# Minibinder design against ERF1 domain-containing 1 protein (PELO)

The target is ERF1 domain-containing 1 protein (PELO, DOM34, pelA) from environmental samples, possibly a single domain of it.

Target sequence: MGLDETKRANEYGAIDSLIFSEKAIQSNDEQEIMNFLNDVESKGGSVYSVDATTDAGLRVTGLGGIISILRFAVESS

Starting minibinder: SEAERQRRRAKLLGQAADLQARIARIEEAVAARGNEWASKRFSLVKRLLEVIQELLEENPHPSESTLAIIEVLAAVAIEFLQQVVDWLENN

The predicted pose of the binder on its target:
């Protein structure tokens, strides 16, 4: 799921858990990403980082750097 | 190929079963510690396993993209579960 799509889900308070690769933060967008992560937490979501050098971190990076798990089954479509 | 996708699916089924067994073995220990860091990660691992199992059940012939997603979820769950196990051994 891309950052824009994740941001839209967060507008509805739909994010239960968000997993990000530390490599995704190293772009010039660092402040924007940190502000977003704080907003996810402010709405009751949990945020987790994965080490970009591990198998899990490399896989998350390969999918775009962010994975969100949503509270609502309605987000499946 | 379909044969390769089915081997990957079978591996994921095995990983899901292993995760379930490992979660069951440590659940009381995690709860007894009352530690926020460990409990939060353990909760994520359990949620990830639920999603993994649902995706595998709903997809007897998964596409490459579906397999890739499940494999990422499994890798994250395995890594975080190992972090919790290591933490328990040192606390």
């Amino acid at each position: 799921m891309g950052l824009d799509e994740t941001k839209r889900a967060n507008e509805y308070g739909a994010i239960d858990s968000l997993i990000f690769s530390e490599k995704a933060i190293q772009s010039n967008d660092e402040q924007e990403i940190m502000n977003f992560l704080n907003d996810v937490e402010s709405k009751g979501g949990s945020v987790y980082s994965v080490d970009a050098t591990t198998d899990a971190g490399l896989r998350v990076t390969g999918l775009g750097g962010i994975i969100s798990i949503l509270r609502f089954a309605v987000e499946s479509s | 190929s379909e044969a390769e996708r089915q081997r990957r699916r079978a591996k994921l089924l095995g990983q899901a079963a292993d995760l379930q067994a490992r979660i069951a073995r440590i659940e009381e220990a995690v709860a007894a510690r009352g530690n926020e860091w460990a409990s939060k990660r353990f909760s994520l691992v359990k949620r990830l396993l639920e999603v993994i199992q649902e995706l595998l059940e709903e997809n007897p012939h998964p596409s490459e993209s579906t397999l890739a997603i499940i494999e990422v979820l499994a890798a994250v769950a395995i890594e975080f579960l190992q972090q919790v196990v290591d933490w328990l051994e040192n606390n």

All structures and binding effects described here come from computation, not from experiment.

Mutant 1. K40L+L44D+A75Q is made on the starting design, the first template. Binder K40 and L44 lie against target Y48, K40 also hydrogen-bonding to it through the backbone and L44 reaching target I19, while A75 rests on target A56. Predicted affinity decreases sharply, and no reliable binding pose emerges. A charged aspartate on a hydrophobic strand surface is a plausible cause, though the substitutions are not separated.

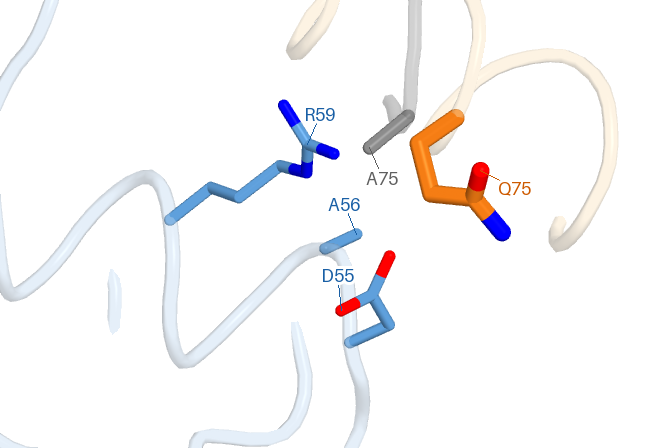
A75Q near target D55, A56 and R59, with the old side chain gray, the new one orange and target residues blue. The close-ups each come from a single predicted structure, whose polar contacts are dashed; some don't hold up in repeat predictions, and the text doesn't count them.

Mutant 2. R41Q+L48I+E79M changes binder residues that graze target Y48, pack against target I69, and hydrogen-bond to target T54 beside A56, respectively. The set is expected to hurt badly. The complex cannot be modelled with confidence, but methionine would give up glutamate's hydrogen bond, and β-branched isoleucine may fit the helix less well than leucine.

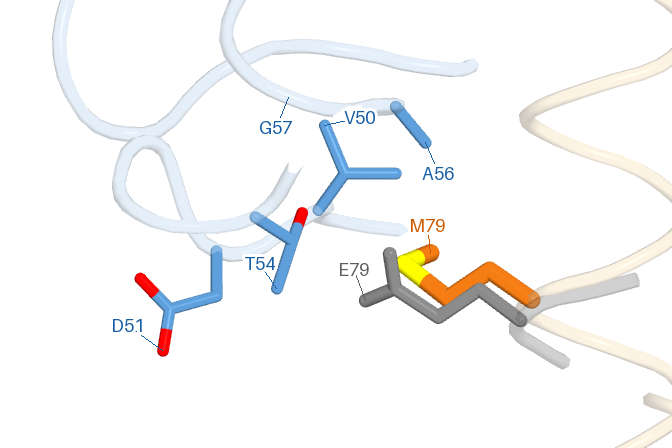
E79M with target V50, D51, T54, A56 and G57.

Mutant 3. K40A shortens the helix 2 lysine that lies on target Y48 and makes a backbone hydrogen bond to it. Predicted affinity is essentially unchanged, and the template is kept. Alanine only brushes the tyrosine, which suggests that the lysine's contacts contribute little.

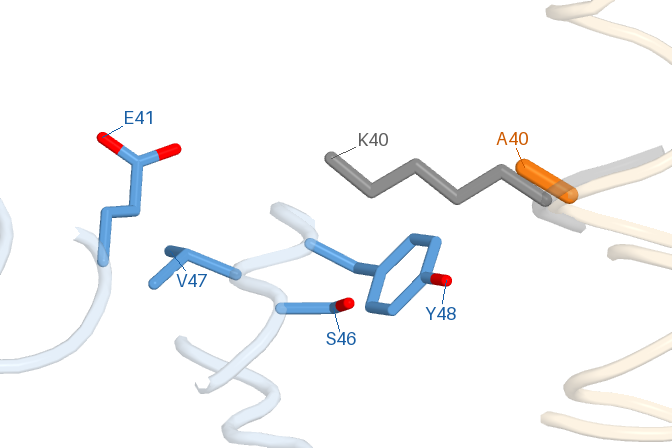
K40A with target E41, S46, V47 and Y48.

Mutant 4. K40F+A75R+F80W enlarges the binder residues facing target Y48 (K40), A56 (A75), and Y48 and V50 (F80). The modelled interface deteriorates severely, leaving no dependable pose. Crowding may be responsible, particularly where arginine replaces an alanine set close to the target helix.

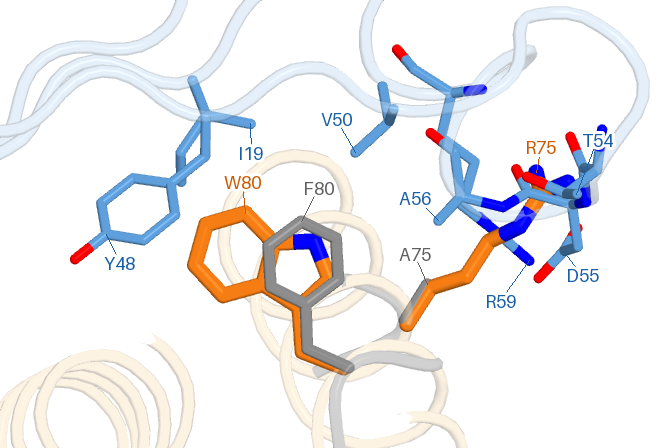
A75R and F80W overlaid on the template's pose, with target I19, Y48, V50, T54, D55, A56 and R59.

Mutant 5. I69Y replaces a helix 3 residue of the binder that has no consistent contact with the target. The mutant is predicted to bind more tightly and becomes the template. Tyrosine hydrogen-bonds to the backbone of target S68, so its greater reach and polar tip probably turn an idle position into a useful one.

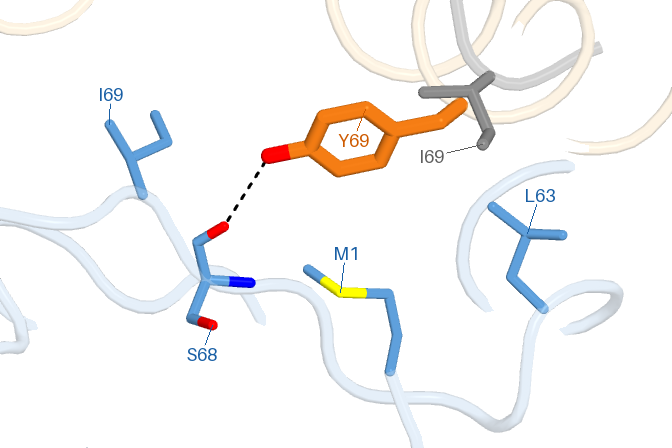
I69Y with target M1, L63, S68 and I69.

Mutant 6. In R41K+L55M+A75P, binder R41 starts without a stable contact, L55 sits against target V74, and A75 against target A56. Predicted affinity decreases. M55 loses the valine contact, P75 packs against target R59 instead, and binder V76 picks up target A56. Proline may distort helix 3, although the lost packing at position 55 could also matter.

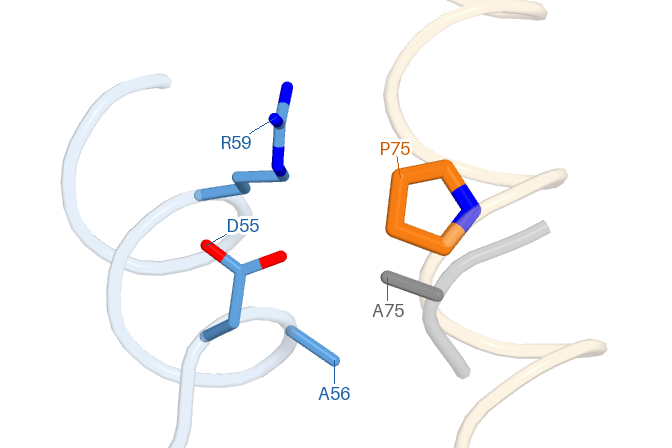
A75P with target D55, A56 and R59.

Mutant 7. R41Y+L55Y+V76R alters the binder's uncontacted R41, its L55 on target V74, and its V76, which nestles against target I19 and V50. This mutant is predicted to bind far more weakly, and its placement is uncertain. The likeliest problem is a long, charged arginine in a hydrophobic spot filled by valine, though either tyrosine may contribute.

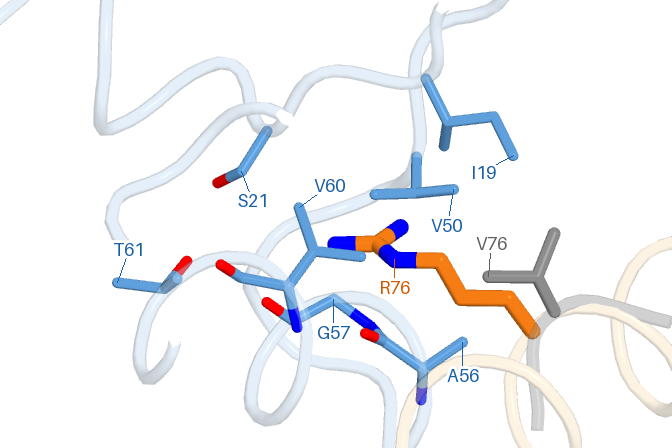
V76R overlaid on the template's pose, with target I19, S21, V50, A56, G57, V60 and T61.

Mutant 8. E54K reverses the charge of a helix 2 residue that just reaches target A73. The modelled interface is neither better nor worse, so the template stays. Lysine makes no lasting contact, and charge appears unimportant at this peripheral site.

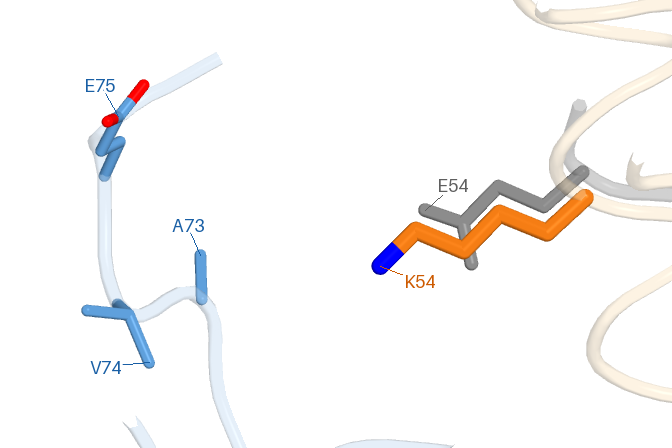
E54K with target A73, V74 and E75.

Mutant 9. V72F changes the helix 3 valine that packs among target R59, V60, L63 and I67. The substitution is expected to hurt greatly, and no trustworthy pose is found. Phenylalanine suits the largely hydrophobic surroundings chemically, but its ring is probably too big for the space.

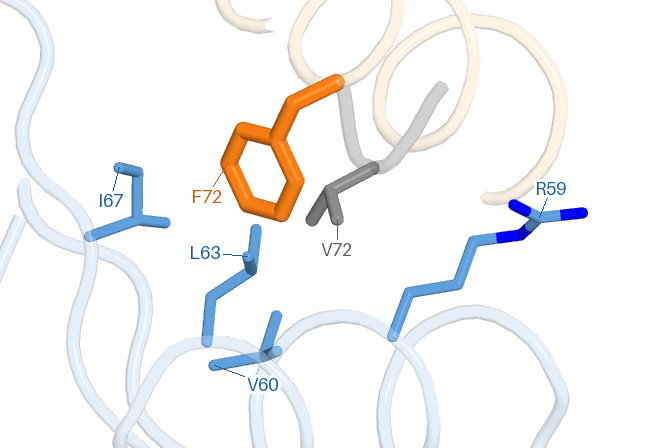
V72F with target R59, V60, L63 and I67.

Mutant 10. Y69R+V72P+F80L replaces the binder tyrosine bonded to the backbone of target S68, the valine among target R59, V60, L63 and I67, and the phenylalanine on target Y48 and V50. Predicted affinity decreases steeply. No convincing complex is available to inspect, but losing both aromatic rings and putting proline inside helix 3 could each be costly.

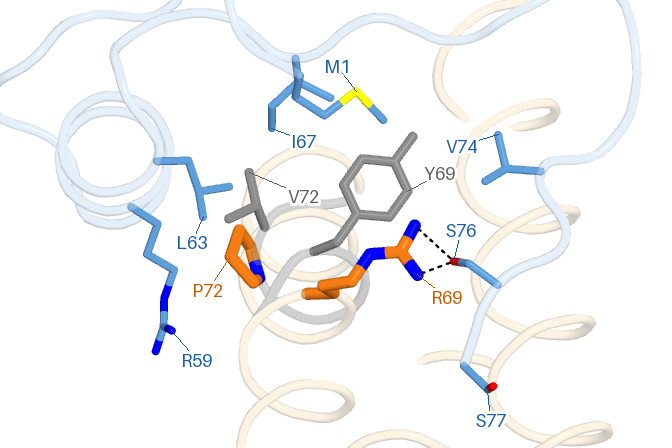
V72P and Y69R with target M1, R59, L63, I67, V74, S76 and S77.

Mutant 11. L44D+A75L+F80D changes binder L44 and F80, which together cover target I19, Y48 and V50, and A75, which meets target A56. The mutant is predicted to bind much more weakly, with no well-defined pose. The aspartates would have to shed water against a nonpolar patch, a likely penalty whatever the leucine does.

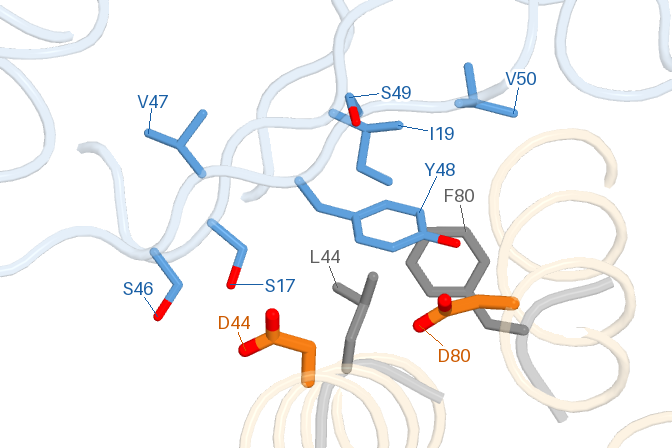
L44D and F80D with target S17, I19, S46, V47, Y48, S49 and V50.

Mutant 12. A68L+E79W+F80Y lies wholly in helix 3. Binder A68 skims target L63, E79 hydrogen-bonds to target T54 and packs on T54 and A56, and F80 covers target Y48 and V50. Predicted affinity holds about level, and the substitutions are not kept. L68 still only skims L63, while W79 trades the hydrogen bond for packing across target V50, D51, T54 and A56. Y80 stays on Y48 and exchanges V50 for a hydrogen bond to the backbone of target S49. Gains and losses may cancel.

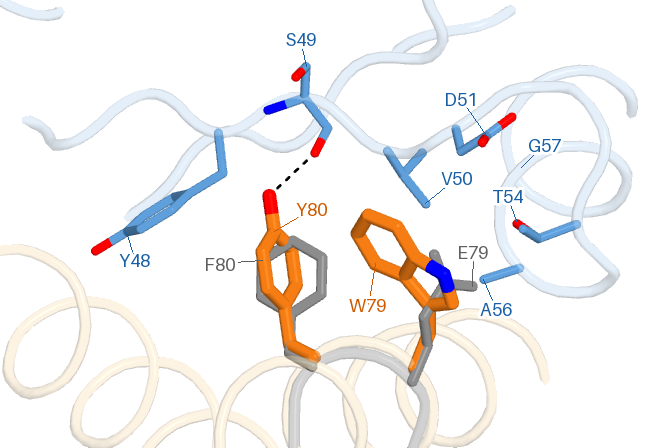
E79W and F80Y with target Y48, S49, V50, D51, T54, A56 and G57.

Mutant 13. E36R+E54D+V72A involves binder E36, which has no regular contact, E54, which grazes target A73, and V72, set among target R59, V60, L63 and I67. The modelled interface improves, and all three substitutions enter the template. R36 and D54 make no steady contacts, A72 lightly touches R59, L63 and I67, and binder A75 gains packing on target D55. The smaller residue at 72 may let helix 3 settle closer, but it is not tested alone.

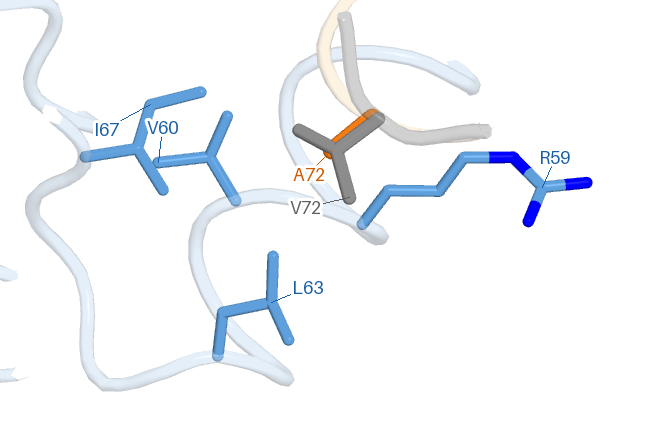
V72A with target R59, V60, L63 and I67.

Mutant 14. A68R lengthens the binder residue that makes glancing contact with target L63. There is no appreciable change in predicted affinity, and the template stands. Arginine packs against L63, but binder A75 loses target D55, possibly offsetting the gain.

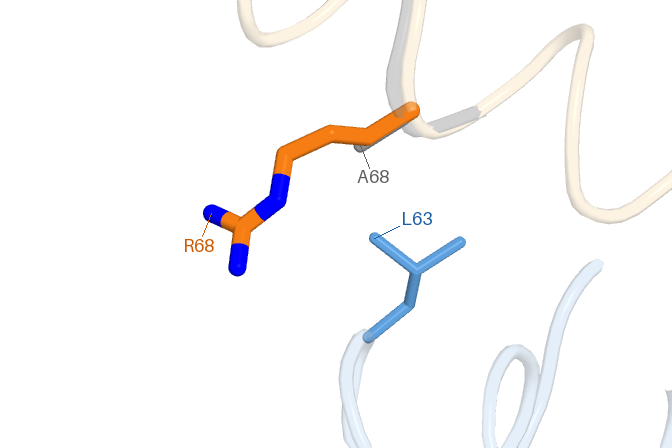
A68R with target L63.

Mutant 15. A72W replaces the binder alanine in light contact with target R59, L63 and I67. The modelled interface deteriorates drastically, and no credible pose remains. As with phenylalanine, a large ring seems not to fit, so the alanine's sparse contacts need not mean there is a cavity to fill.

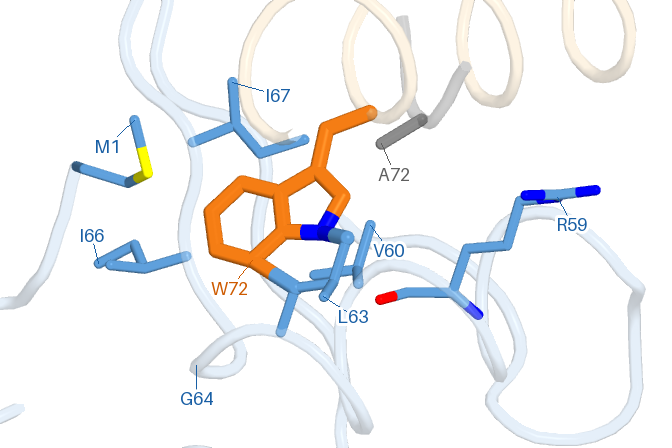
A72W with target M1, R59, V60, L63, G64, I66 and I67.

Mutant 16. K40R+A68R+L73A changes binder K40, which packs on target Y48 and has a backbone hydrogen bond to it, A68, which skims target L63, and L73, which brushes target I67 and I69. Predicted affinity increases, making this the new template. R40 keeps the Y48 contacts and adds a hydrogen bond to the backbone of target V47. R68 packs on L63 and bonds to the backbone of target G62. A73 only grazes I67, and binder A72 now packs against target R59. Since A68R alone is neutral, the benefit probably depends on the other substitutions, perhaps through the new hydrogen bonds or closer seating of helix 3.

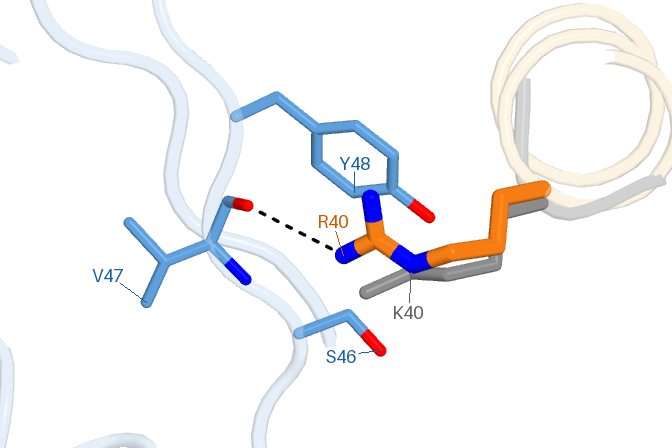
K40R with target S46, V47 and Y48.

Mutant 17. R40S+Y69E+F80A removes the binder arginine bonded to target V47 and Y48, the tyrosine that contacts target M1 and the S68 backbone, and the phenylalanine on target Y48 and V50. The combination is expected to hurt substantially. S40 hydrogen-bonds to Y48 but loses V47, E69 moves to target L63, and A80 makes no stable contact. Binder A72 gains L63, while binder V51 loses target I69. Stripping both aromatic residues of their contacts probably explains much of the drop.

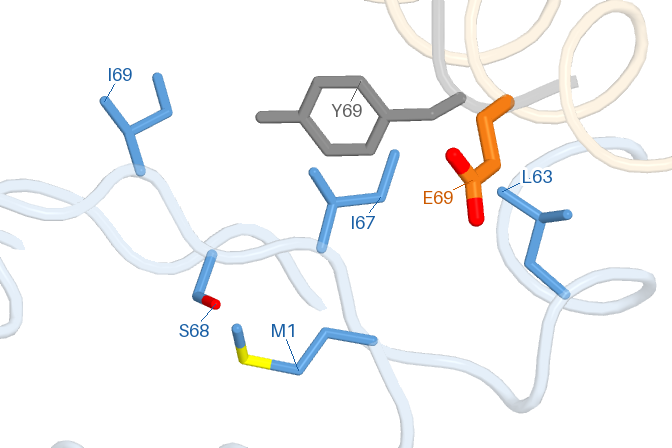
Y69E with target M1, L63, I67, S68 and I69.

Mutant 18. L48Y+E71R+A75I alters binder L48 on target I69, E71 in a salt bridge with target R59, and A75 on target D55 and A56. Predicted affinity decreases heavily, and the binding mode is unresolved. Arginine at 71 would turn attraction to R59 into repulsion, and the other two substitutions add bulk at sites that may have little room.

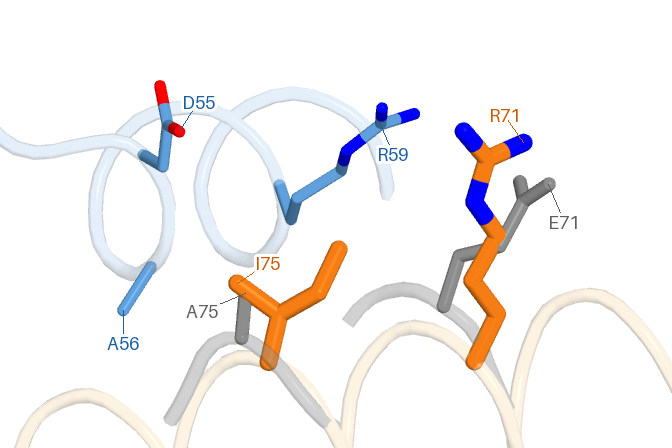
A75I and E71R with target D55, A56 and R59.

Mutant 19. R40K+L44F+Y69E changes binder R40, bonded to target V47 and Y48, L44, packed on target I19 and Y48, and Y69, in contact with target M1 and S68. The mutant is predicted to bind more weakly. K40 merely grazes target S46 and Y48, E69 again shifts to target L63, and binder V51 loses target I69. F44 spreads over target S17, I19, Y48 and I69, but this wider packing apparently does not make up for the lost hydrogen bonds.

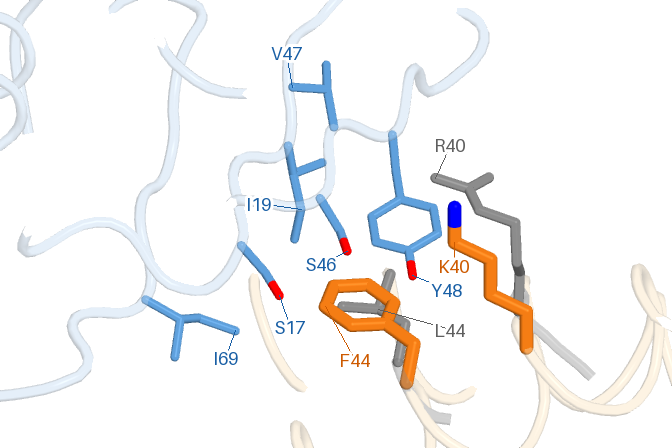
L44F and R40K with target S17, I19, S46, V47, Y48 and I69.

The best design is mutant 16, which carries E36R+K40R+E54D+A68R+I69Y+V72A+L73A. Its interface is modelled with confidence, and it is predicted to bind far more tightly than the starting design.

Final sequence: SEAERQRRRAKLLGQAADLQARIARIEEAVAARGNRWASRRFSLVKRLLEVIQDLLEENPHPSESTLRYIEAAAAVAIEFLQQVVDWLENN

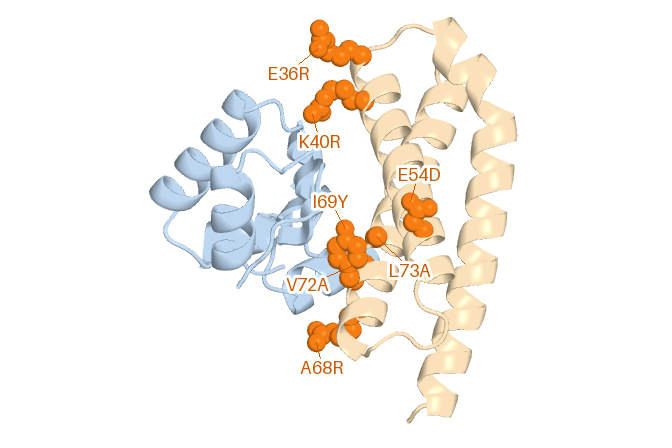
The final complex, with the target pale blue, the binder pale orange and side chains that differ from the start shown as orange spheres.

Against this target, the predictions favor hydrophobic residues from binder helices 2 and 3 over the target's strands: L44, V76 and an aromatic residue at 80 on target I19, Y48 and V50, with L48 and V51 on target I69. Facing the target helix, they favor small side chains at binder positions 72 and 75, with E71 paired to target R59. Binder E79 hydrogen-bonds to target T54, although tryptophan is tolerated there in one combination.

Around this core, the predictions favor long side chains that reach the target's backbone. Binder Y69, bonded to target S68, is the only gain shown by a single substitution. Binder R40 and R68, which reach target V47 and G62, help only as part of a set as far as these mutants show, and the unvaried R47 bonds to target L70.

The clearest thing to avoid is a large aromatic ring at binder position 72. On the weaker evidence of combined substitutions, the predictions also disfavor charge at 44, 76 or 80, bulk at 75, proline in helix 3, a positive charge at 71, and loss of the tyrosine at 69.